# A nanobody against an Actinomycetes ABM domain-containing protein

Target, the ABM domain-containing protein: MNSPQNPQNKAATTATAEASIQTEIIVAGRVFVPAEDVETFIAEAQSTYPIAAANPGNVLISFCVDDAATGTVTVLEQWTSQEALDRHLATPEVTALFTKWGPHMRNEVRKFDALNERDPRA

Starting nanobody (VHH): QLQLVETGGGLVKPGGSLRLSCVVSGFTVYTRAMAWVRQAPGKELEWVSSIKRNYGLIYYEDSVKGRFTISTDNAKNTLYLQMSSLKPEDTAVYYCARIVDGSVSDLSYYGHWGQGTQVTVSS

The predicted pose of the binder on its target:
Amino acid sequence: MNSPQNPQNKAATTATAEASIQTEIIVAGRVFVPAEDVETFIAEAQSTYPIAAANPGNVLISFCVDDAATGTVTVLEQWTSQEALDRHLATPEVTALFTKWGPHMRNEVRKFDALNERDPRA
Amino acid sequence: QLQLVETGGGLVKPGGSLRLSCVVSGFTVYTRAMAWVRQAPGKELEWVSSIKRNYGLIYYEDSVKGRFTISTDNAKNTLYLQMSSLKPEDTAVYYCARIVDGSVSDLSYYGHWGQGTQVTVSS
Repeated sequence: MNSPQNPQNKAATTATAEASIQTEIIVAGRVFVPAEDVETFIAEAQSTYPIAAANPGNVLISFCVDDAATGTVTVLEQWTSQEALDRHLATPEVTALFTKWGPHMRNEVRKFDALNERDPRA
Repeated sequence: QLQLVETGGGLVKPGGSLRLSCVVSGFTVYTRAMAWVRQAPGKELEWVSSIKRNYGLIYYEDSVKGRFTISTDNAKNTLYLQMSSLKPEDTAVYYCARIVDGSVSDLSYYGHWGQGTQVTVSS
């Protein structure tokens, strides 16, 4: 829960999507592409890293080859808000990636609301 | 619970220095866009500086550039503002905040705020 003592909350209550600010977004799972394409796919996916870096809401973005023989790529992303993720997905670079690769991949990536970040050993 | 706590404010003469600290719990400062924002008496909130440490992005508003330095200590999960060559015009309540979207100029995209620390620059 955000602090109710924020001096801007009174001034900004009419203009913002306040309900989504308290929930971060995790995007996680696997993508499977043809094994012969995995090297090209990962290079193109990773080329979106600078786009994510320019977005203040990006906490984490990582695309890693899990198993080249099966074309398996692990996806892990974290965003401070749904709005930040929406802005990322709407960029020409990310749109182009999805347009090119969508017909050639099996996509098991899902989006989750995340609350209460804490040390996993706590 | 998310908490941002500013300390280090005080009374200082013109030309003096102060270091503000913002201790954060509930999220990791290293990977979030963080900002210092100030409010002078009778004035609107004014963005001062922002940092996205994991990407090495650091920005300052023009009037503090060269005098203020924003930084983090990741082990302590703490944001700092080192202020030097202070002027009476720097008198304000200073807040640390997290930027959750948009641009630094639109404070409606700031998600979590501290309670502020007073800086007074007076001869």

The site on the target comprised the Asn55–Asn58 loop, flanked by Ala53 and Val59, a stretch from Thr80 into the helix carrying Glu83, Ala84 and Arg87, and the acidic pair Glu24 and Glu117. Numbering is sequential along each chain and follows no antibody scheme. All structures and outcomes here were computed, and none was measured.

## Contacts with the target's loop and helix

K52L+Y55L+G102E scored far below the starting design. Binder Lys52 and Tyr55 had both hydrogen-bonded to target Asn58, which leucine side chains cannot do, and Gly102 had lain near target Pro56 and Arg87. No reliable pose emerged, perhaps because of the lost bonds or the added bulk and charge at 102.

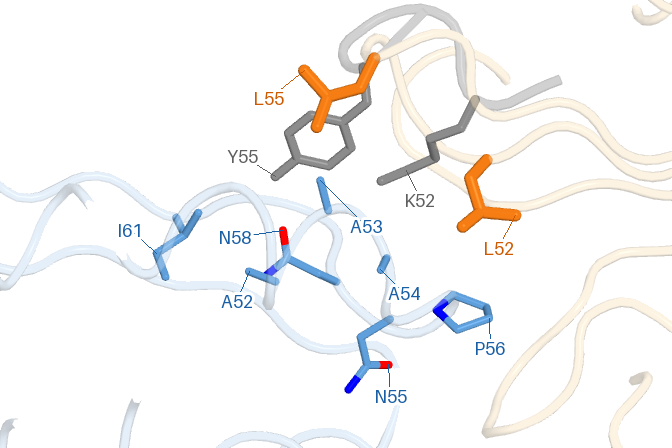
K52L and Y55L near target Ala53, Asn55 and Asn58, with old side chains gray, new ones orange and target residues blue. Throughout, dashed lines are the polar contacts of just the one model drawn; the text counts only contacts that most of the models share.

I99Y+V100T+D101S scored about level with the start. Binder Ser101 gave up the aspartate's salt bridge to target Arg87, but Tyr99 hydrogen-bonded to that arginine and lay against target Pro56 and Gly57. Binder Thr100 kept a backbone bond to target Thr80 and added Ser81 as a partner. Gains and losses may have cancelled as the pose moved.

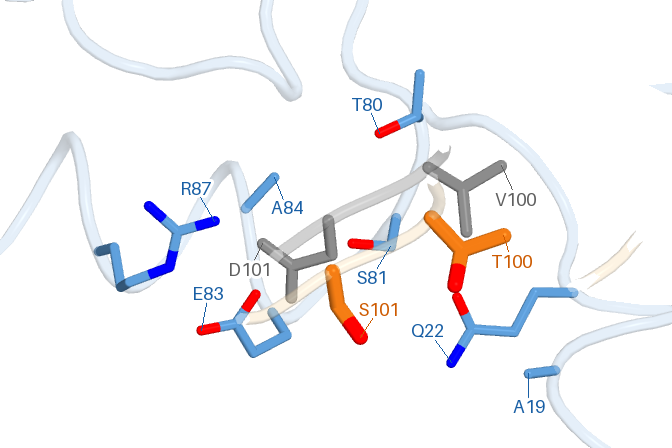
V100T and D101S beside target Thr80, Ser81, Glu83 and Arg87.

## The acidic pair and its neighbors

T31N+R32Y+Y55K was strongly disfavored by the calculation. Binder Arg32 had formed salt bridges with target Glu24 and Glu117 and, like Thr31, rested on target Val59. Tyrosine cannot supply that charge, a plausible reason why no dependable pose was found, although the binder's Tyr55 ring had also been removed.

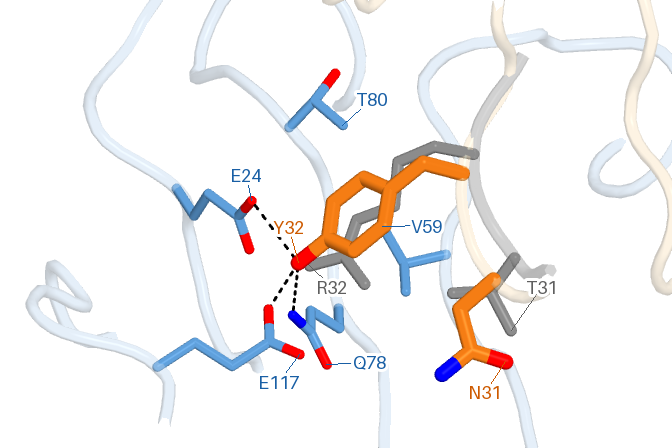
R32Y and T31N with target Glu24, Val59 and Glu117.

A33S+S108I scored far below the start. Binder Ala33 had sat against target Pro56, while Ser108 had no consistent partner. The variant could not be placed with confidence, and these contacts did not explain why.

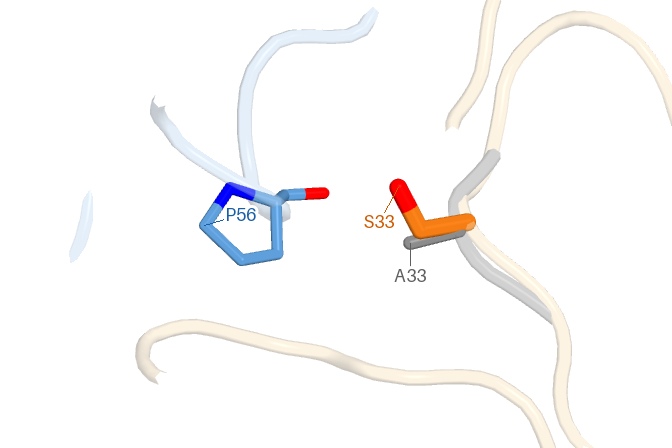
A33S beside target Pro56, overlaid on the starting pose.

T28H+R98S+V100Y was heavily disfavored. It replaced binder Thr28, hydrogen-bonded to target Glu117, and Arg98, paired with target Glu24, and put a large ring where Val100 had met target Thr80. Lost polar contacts or crowding could account for the lack of a convincing pose.

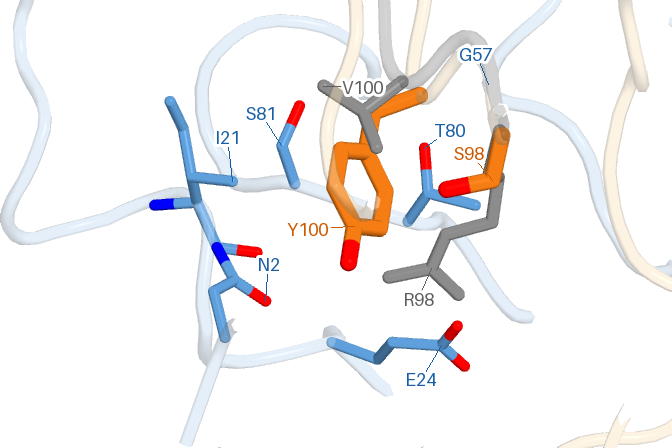
V100Y and R98S overlaid on the starting pose, near target Glu24, Thr80 and Ser81.

## CDR3 along the helix

D101M+S108Y+G111N was neither favored nor disfavored. Binder Met101 still lay against target Glu83 and Ala84, without the salt bridge to Arg87. In an altered pose, binder Asn111 reached target Gln22, Tyr108 found no regular partner, and framework Tyr95 left target Pro7. The salt bridge again appeared replaceable.

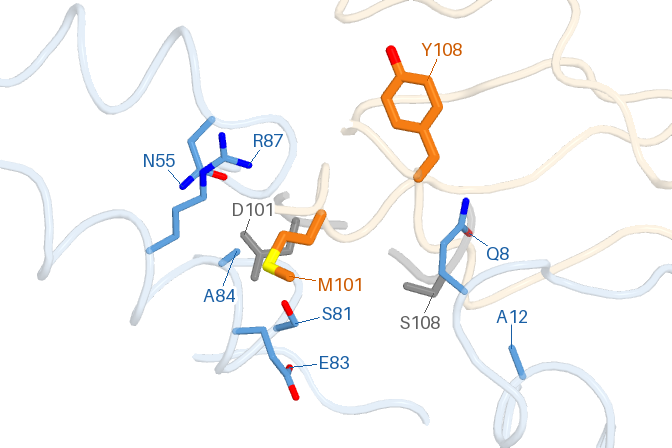
D101M and S108Y with target Glu83, Ala84 and Arg87.

R98N+V100S+D101E scored below the start, which was still the current lead. The mutations removed the binder's charge facing target Glu24, shrank the side chain on Thr80 and lengthened the acid facing Arg87. With no trustworthy pose, their effects could not be told apart.

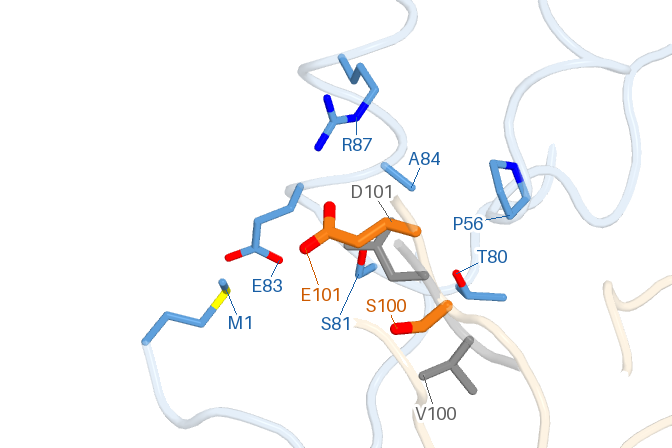
D101E and V100S near target Thr80, Glu83 and Arg87.

T31N+A33S+D101G scored above the start and became the current lead. Binder Asn31 stayed on target Val59, and Ser33 added a hydrogen bond to the backbone of target Pro56. Binder Gly101 traded the aspartate's helix contacts for a backbone-to-backbone bond with target Gly57. As the pose adjusted, binder Lys52 bonded to the target's Asn55 backbone, Val100 met target Ile21, and the Gly102 backbone bonded to target Glu83. Glycine's flexibility may have let CDR3 settle differently, though no mutation was tested alone. A33S had now appeared in both a loss and a gain, so its companions mattered.

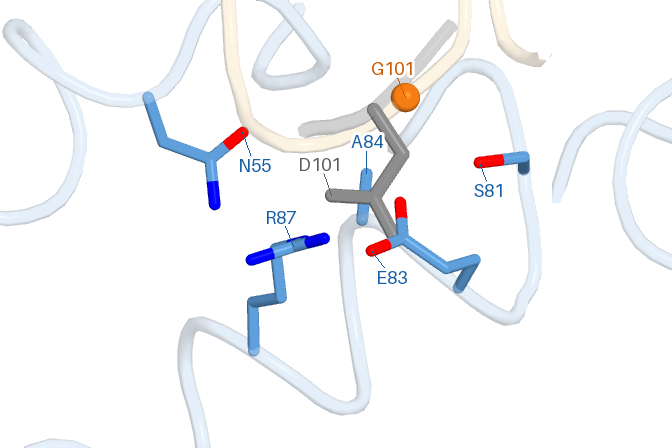
D101G with target Glu83, Ala84 and Arg87.

## Around target Ala53 and Pro56

S33R+Y55F scored far below the new lead. Arginine was probably too large for the spot where binder Ser33 had met target Pro56, while phenylalanine kept the ring that had rested on target Ala53 but lacked its hydroxyl. The variant's placement was uncertain.

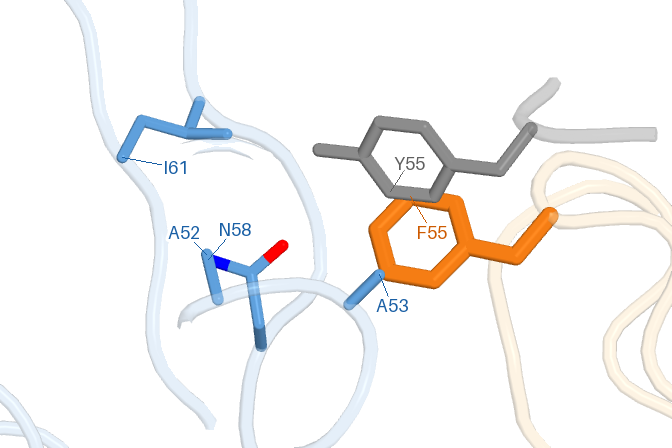
Y55F among target Ala52, Ala53, Asn58 and Ile61.

For S33N+Y55R+V100K, the calculation was strongly unfavorable. The binder's side chain at target Pro56 grew, and long, positively charged residues replaced those lying on target Ala53, Ile21 and Thr80. These may have suited such close contacts poorly, but no credible pose was available to check.

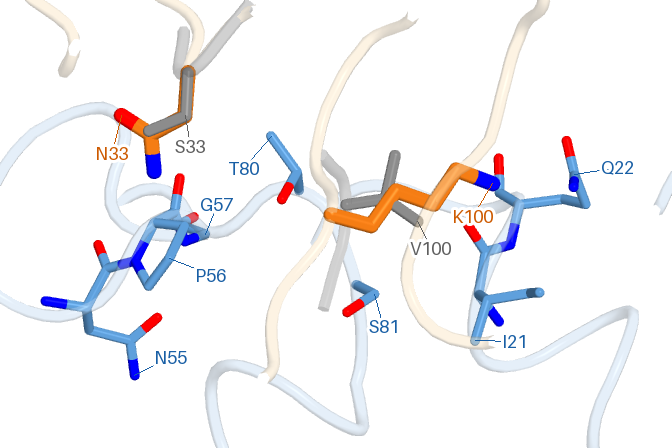
V100K and S33N overlaid on the lead's pose, near target Ile21, Pro56 and Thr80.

N54M+Y55F+G101P was strongly disfavored and yielded no reliable pose. Binder Asn54 had only grazed target Val59, and Tyr55 had rested on target Ala53. Proline restricts the backbone and lacks an amide hydrogen, so it may have prevented the bond that binder Gly101 had made with target Gly57.

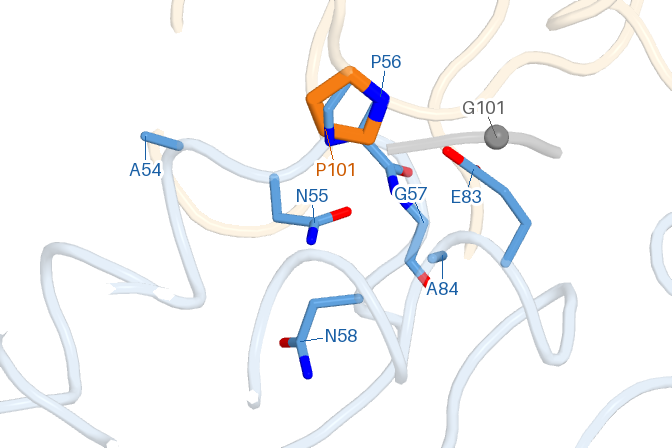
G101P overlaid on the lead's pose, beside target Pro56, Gly57 and Glu83.

## Positions facing Glu24, Glu117 and Val59

R53P+R98Q was favored by the calculation and was carried forward. Binder position 53 had no stable target contact before or after, and Gln98 only brushed target Glu24 and Thr80, giving up the arginine's salt bridge. The pose moved, and binder Trp113 left target Pro7. The contacts did not explain the gain.

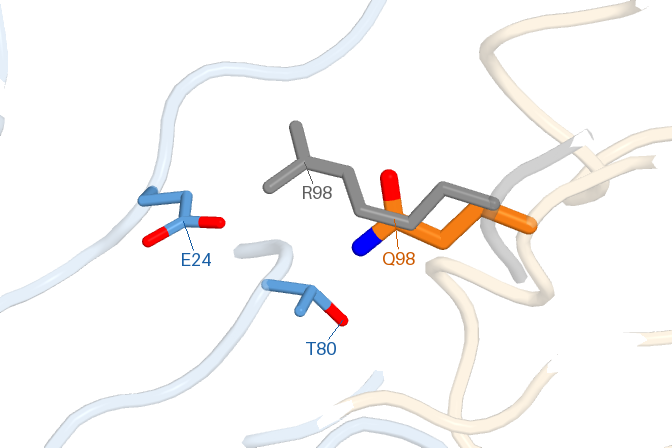
R98Q with target Glu24 and Thr80.

T28R+N31Y+Y109L scored above that lead and replaced it. Binder Arg28 lightly touched target Glu117, whereas Thr28 had by then had no steady partner. Binder Tyr31 made less contact with target Val59 than asparagine had, and Leu109 took over the tyrosine's contact with target Glu83. A new hydrogen bond from the binder's Gly102 backbone to target Arg87 may have contributed.

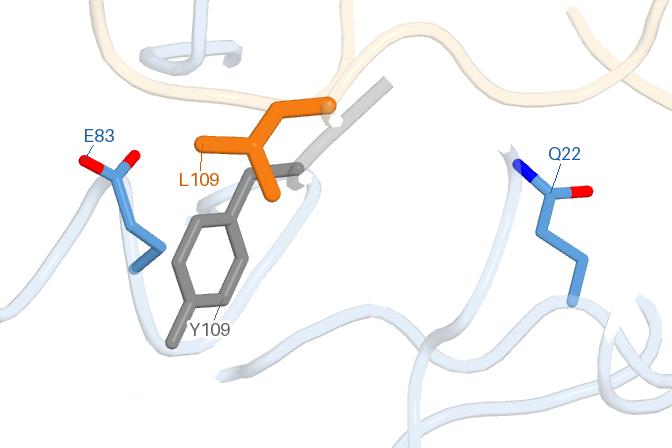
Y109L beside target Gln22 and Glu83.

R28E+R32Q+S33Y scored far below the current lead. The binder lost the Arg32 charge that had paired with target Glu24 and Glu117, and gained an acid near Glu117 and a bulky ring at target Pro56. Charge mismatch and crowding were both plausible causes of its poorly defined pose.

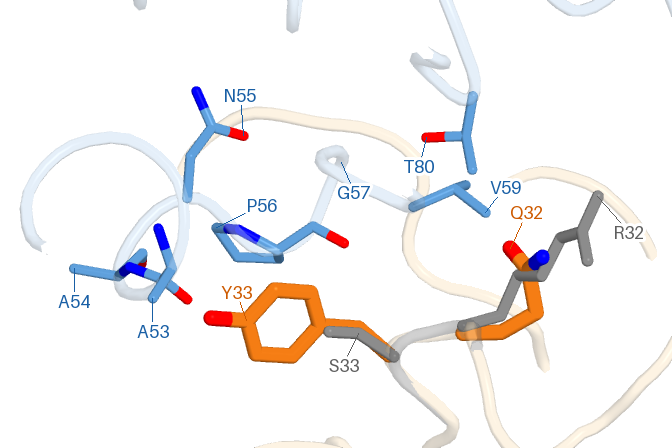
R32Q and S33Y overlaid on the lead's pose, near target Pro56 and Val59.

## CDR3 and CDR1 beside the target's loop

G26S+I99F was heavily disfavored. Locally little changed: binder position 26 still skimmed target Glu117, and 99 still lay on target Pro56. The binder moved, however, and although its Ser103 reached target Arg87, its Lys52 lost hydrogen bonds to the backbone of target Ala53 and Asn55. That indirect loss may explain the drop.

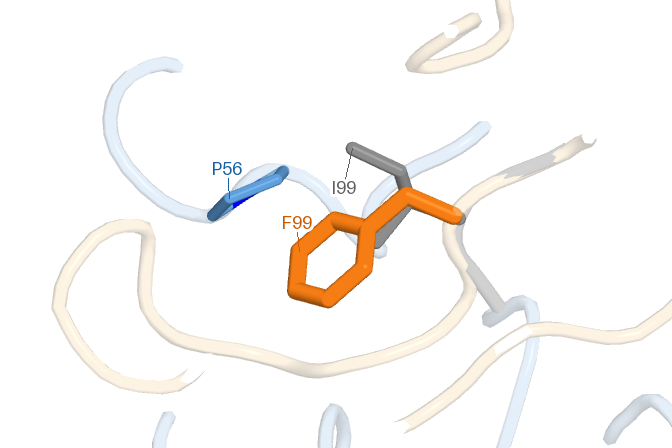
I99F at target Pro56, with the lead overlaid on the variant's pose.

S33T+G101S+S108T scored below the current lead. Binder Thr33 preserved the contacts with target Pro56, and position 108 remained unengaged. Binder Ser101 gave up the bond to target Gly57, instead meeting Glu83 and Ala84 and bonding to Arg87. In the changed pose, binder Gly102 lost its backbone bonds to that helix, suggesting that the new side-chain contacts were a poor exchange.

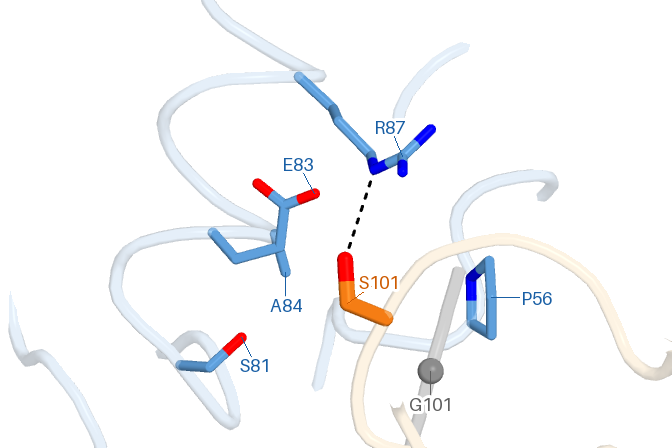
G101S with target Glu83, Ala84 and Arg87.

Y31N+R32Y+S33A was strongly disfavored by the calculation. Binder Tyr31 had only lightly touched the target, but Arg32 had paired with target Glu24 and Glu117, and Ser33 had bonded to target Pro56. No dependable pose remained. Asn31 and Ala33 had each been present in an earlier lead, which made R32Y the likeliest cause.

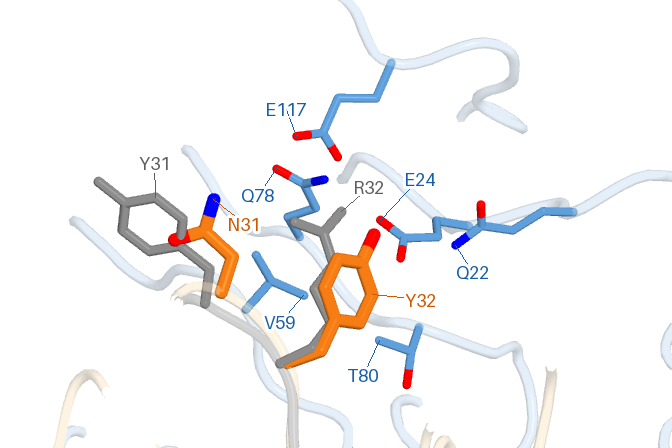
R32Y and Y31N overlaid on the lead's pose, near target Glu24, Val59 and Glu117.

## The interface as a whole

The best design carried T28R+T31Y+A33S+R53P+R98Q+D101G+Y109L. It scored far above the start, and its interface was predicted with moderate confidence.

Final sequence: QLQLVETGGGLVKPGGSLRLSCVVSGFRVYYRSMAWVRQAPGKELEWVSSIKPNYGLIYYEDSVKGRFTISTDNAKNTLYLQMSSLKPEDTAVYYCAQIVGGSVSDLSLYGHWGQGTQVTVSS

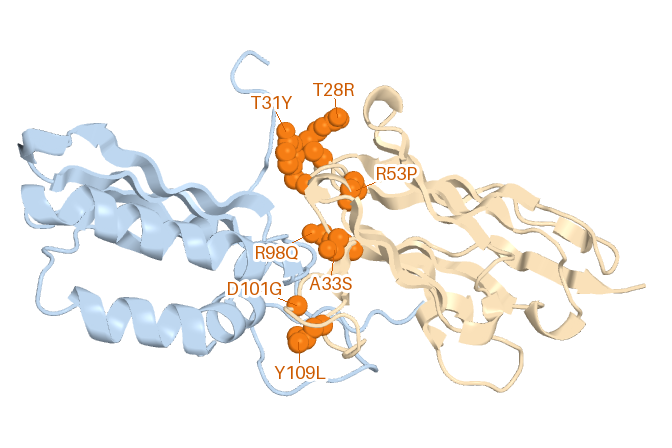
The final complex, with the target pale blue, the binder pale orange and side chains that differ from the start as orange spheres.

The predictions favored a binder that offered positive charge to the target's acidic pair and hydrogen bonds to its loop backbone. Binder Arg32 served target Glu24 and Glu117, while Lys52 reached the backbone of target Ala53, Asn55 and Asn58. On the binder, a small hydroxyl-bearing Ser33 and an aliphatic Ile99 suited target Pro56, and the Tyr55 ring covered target Ala53.

In CDR3, the favored arrangement was a compact Val100 followed by Gly101 and Gly102, whose backbones together bonded to target Gly57, Thr80, Ser81, Glu83 and Arg87. Binder Leu109 lay against target Glu83, and the original salt bridges from positions 98 and 101 were dispensable.

The predictions disfavored variants that neutralized binder Arg32 or Lys52, replaced Tyr55, put large residues at 33 or 100, or replaced either glycine. Because mutations always came in groups, each of these preferences remains an inference.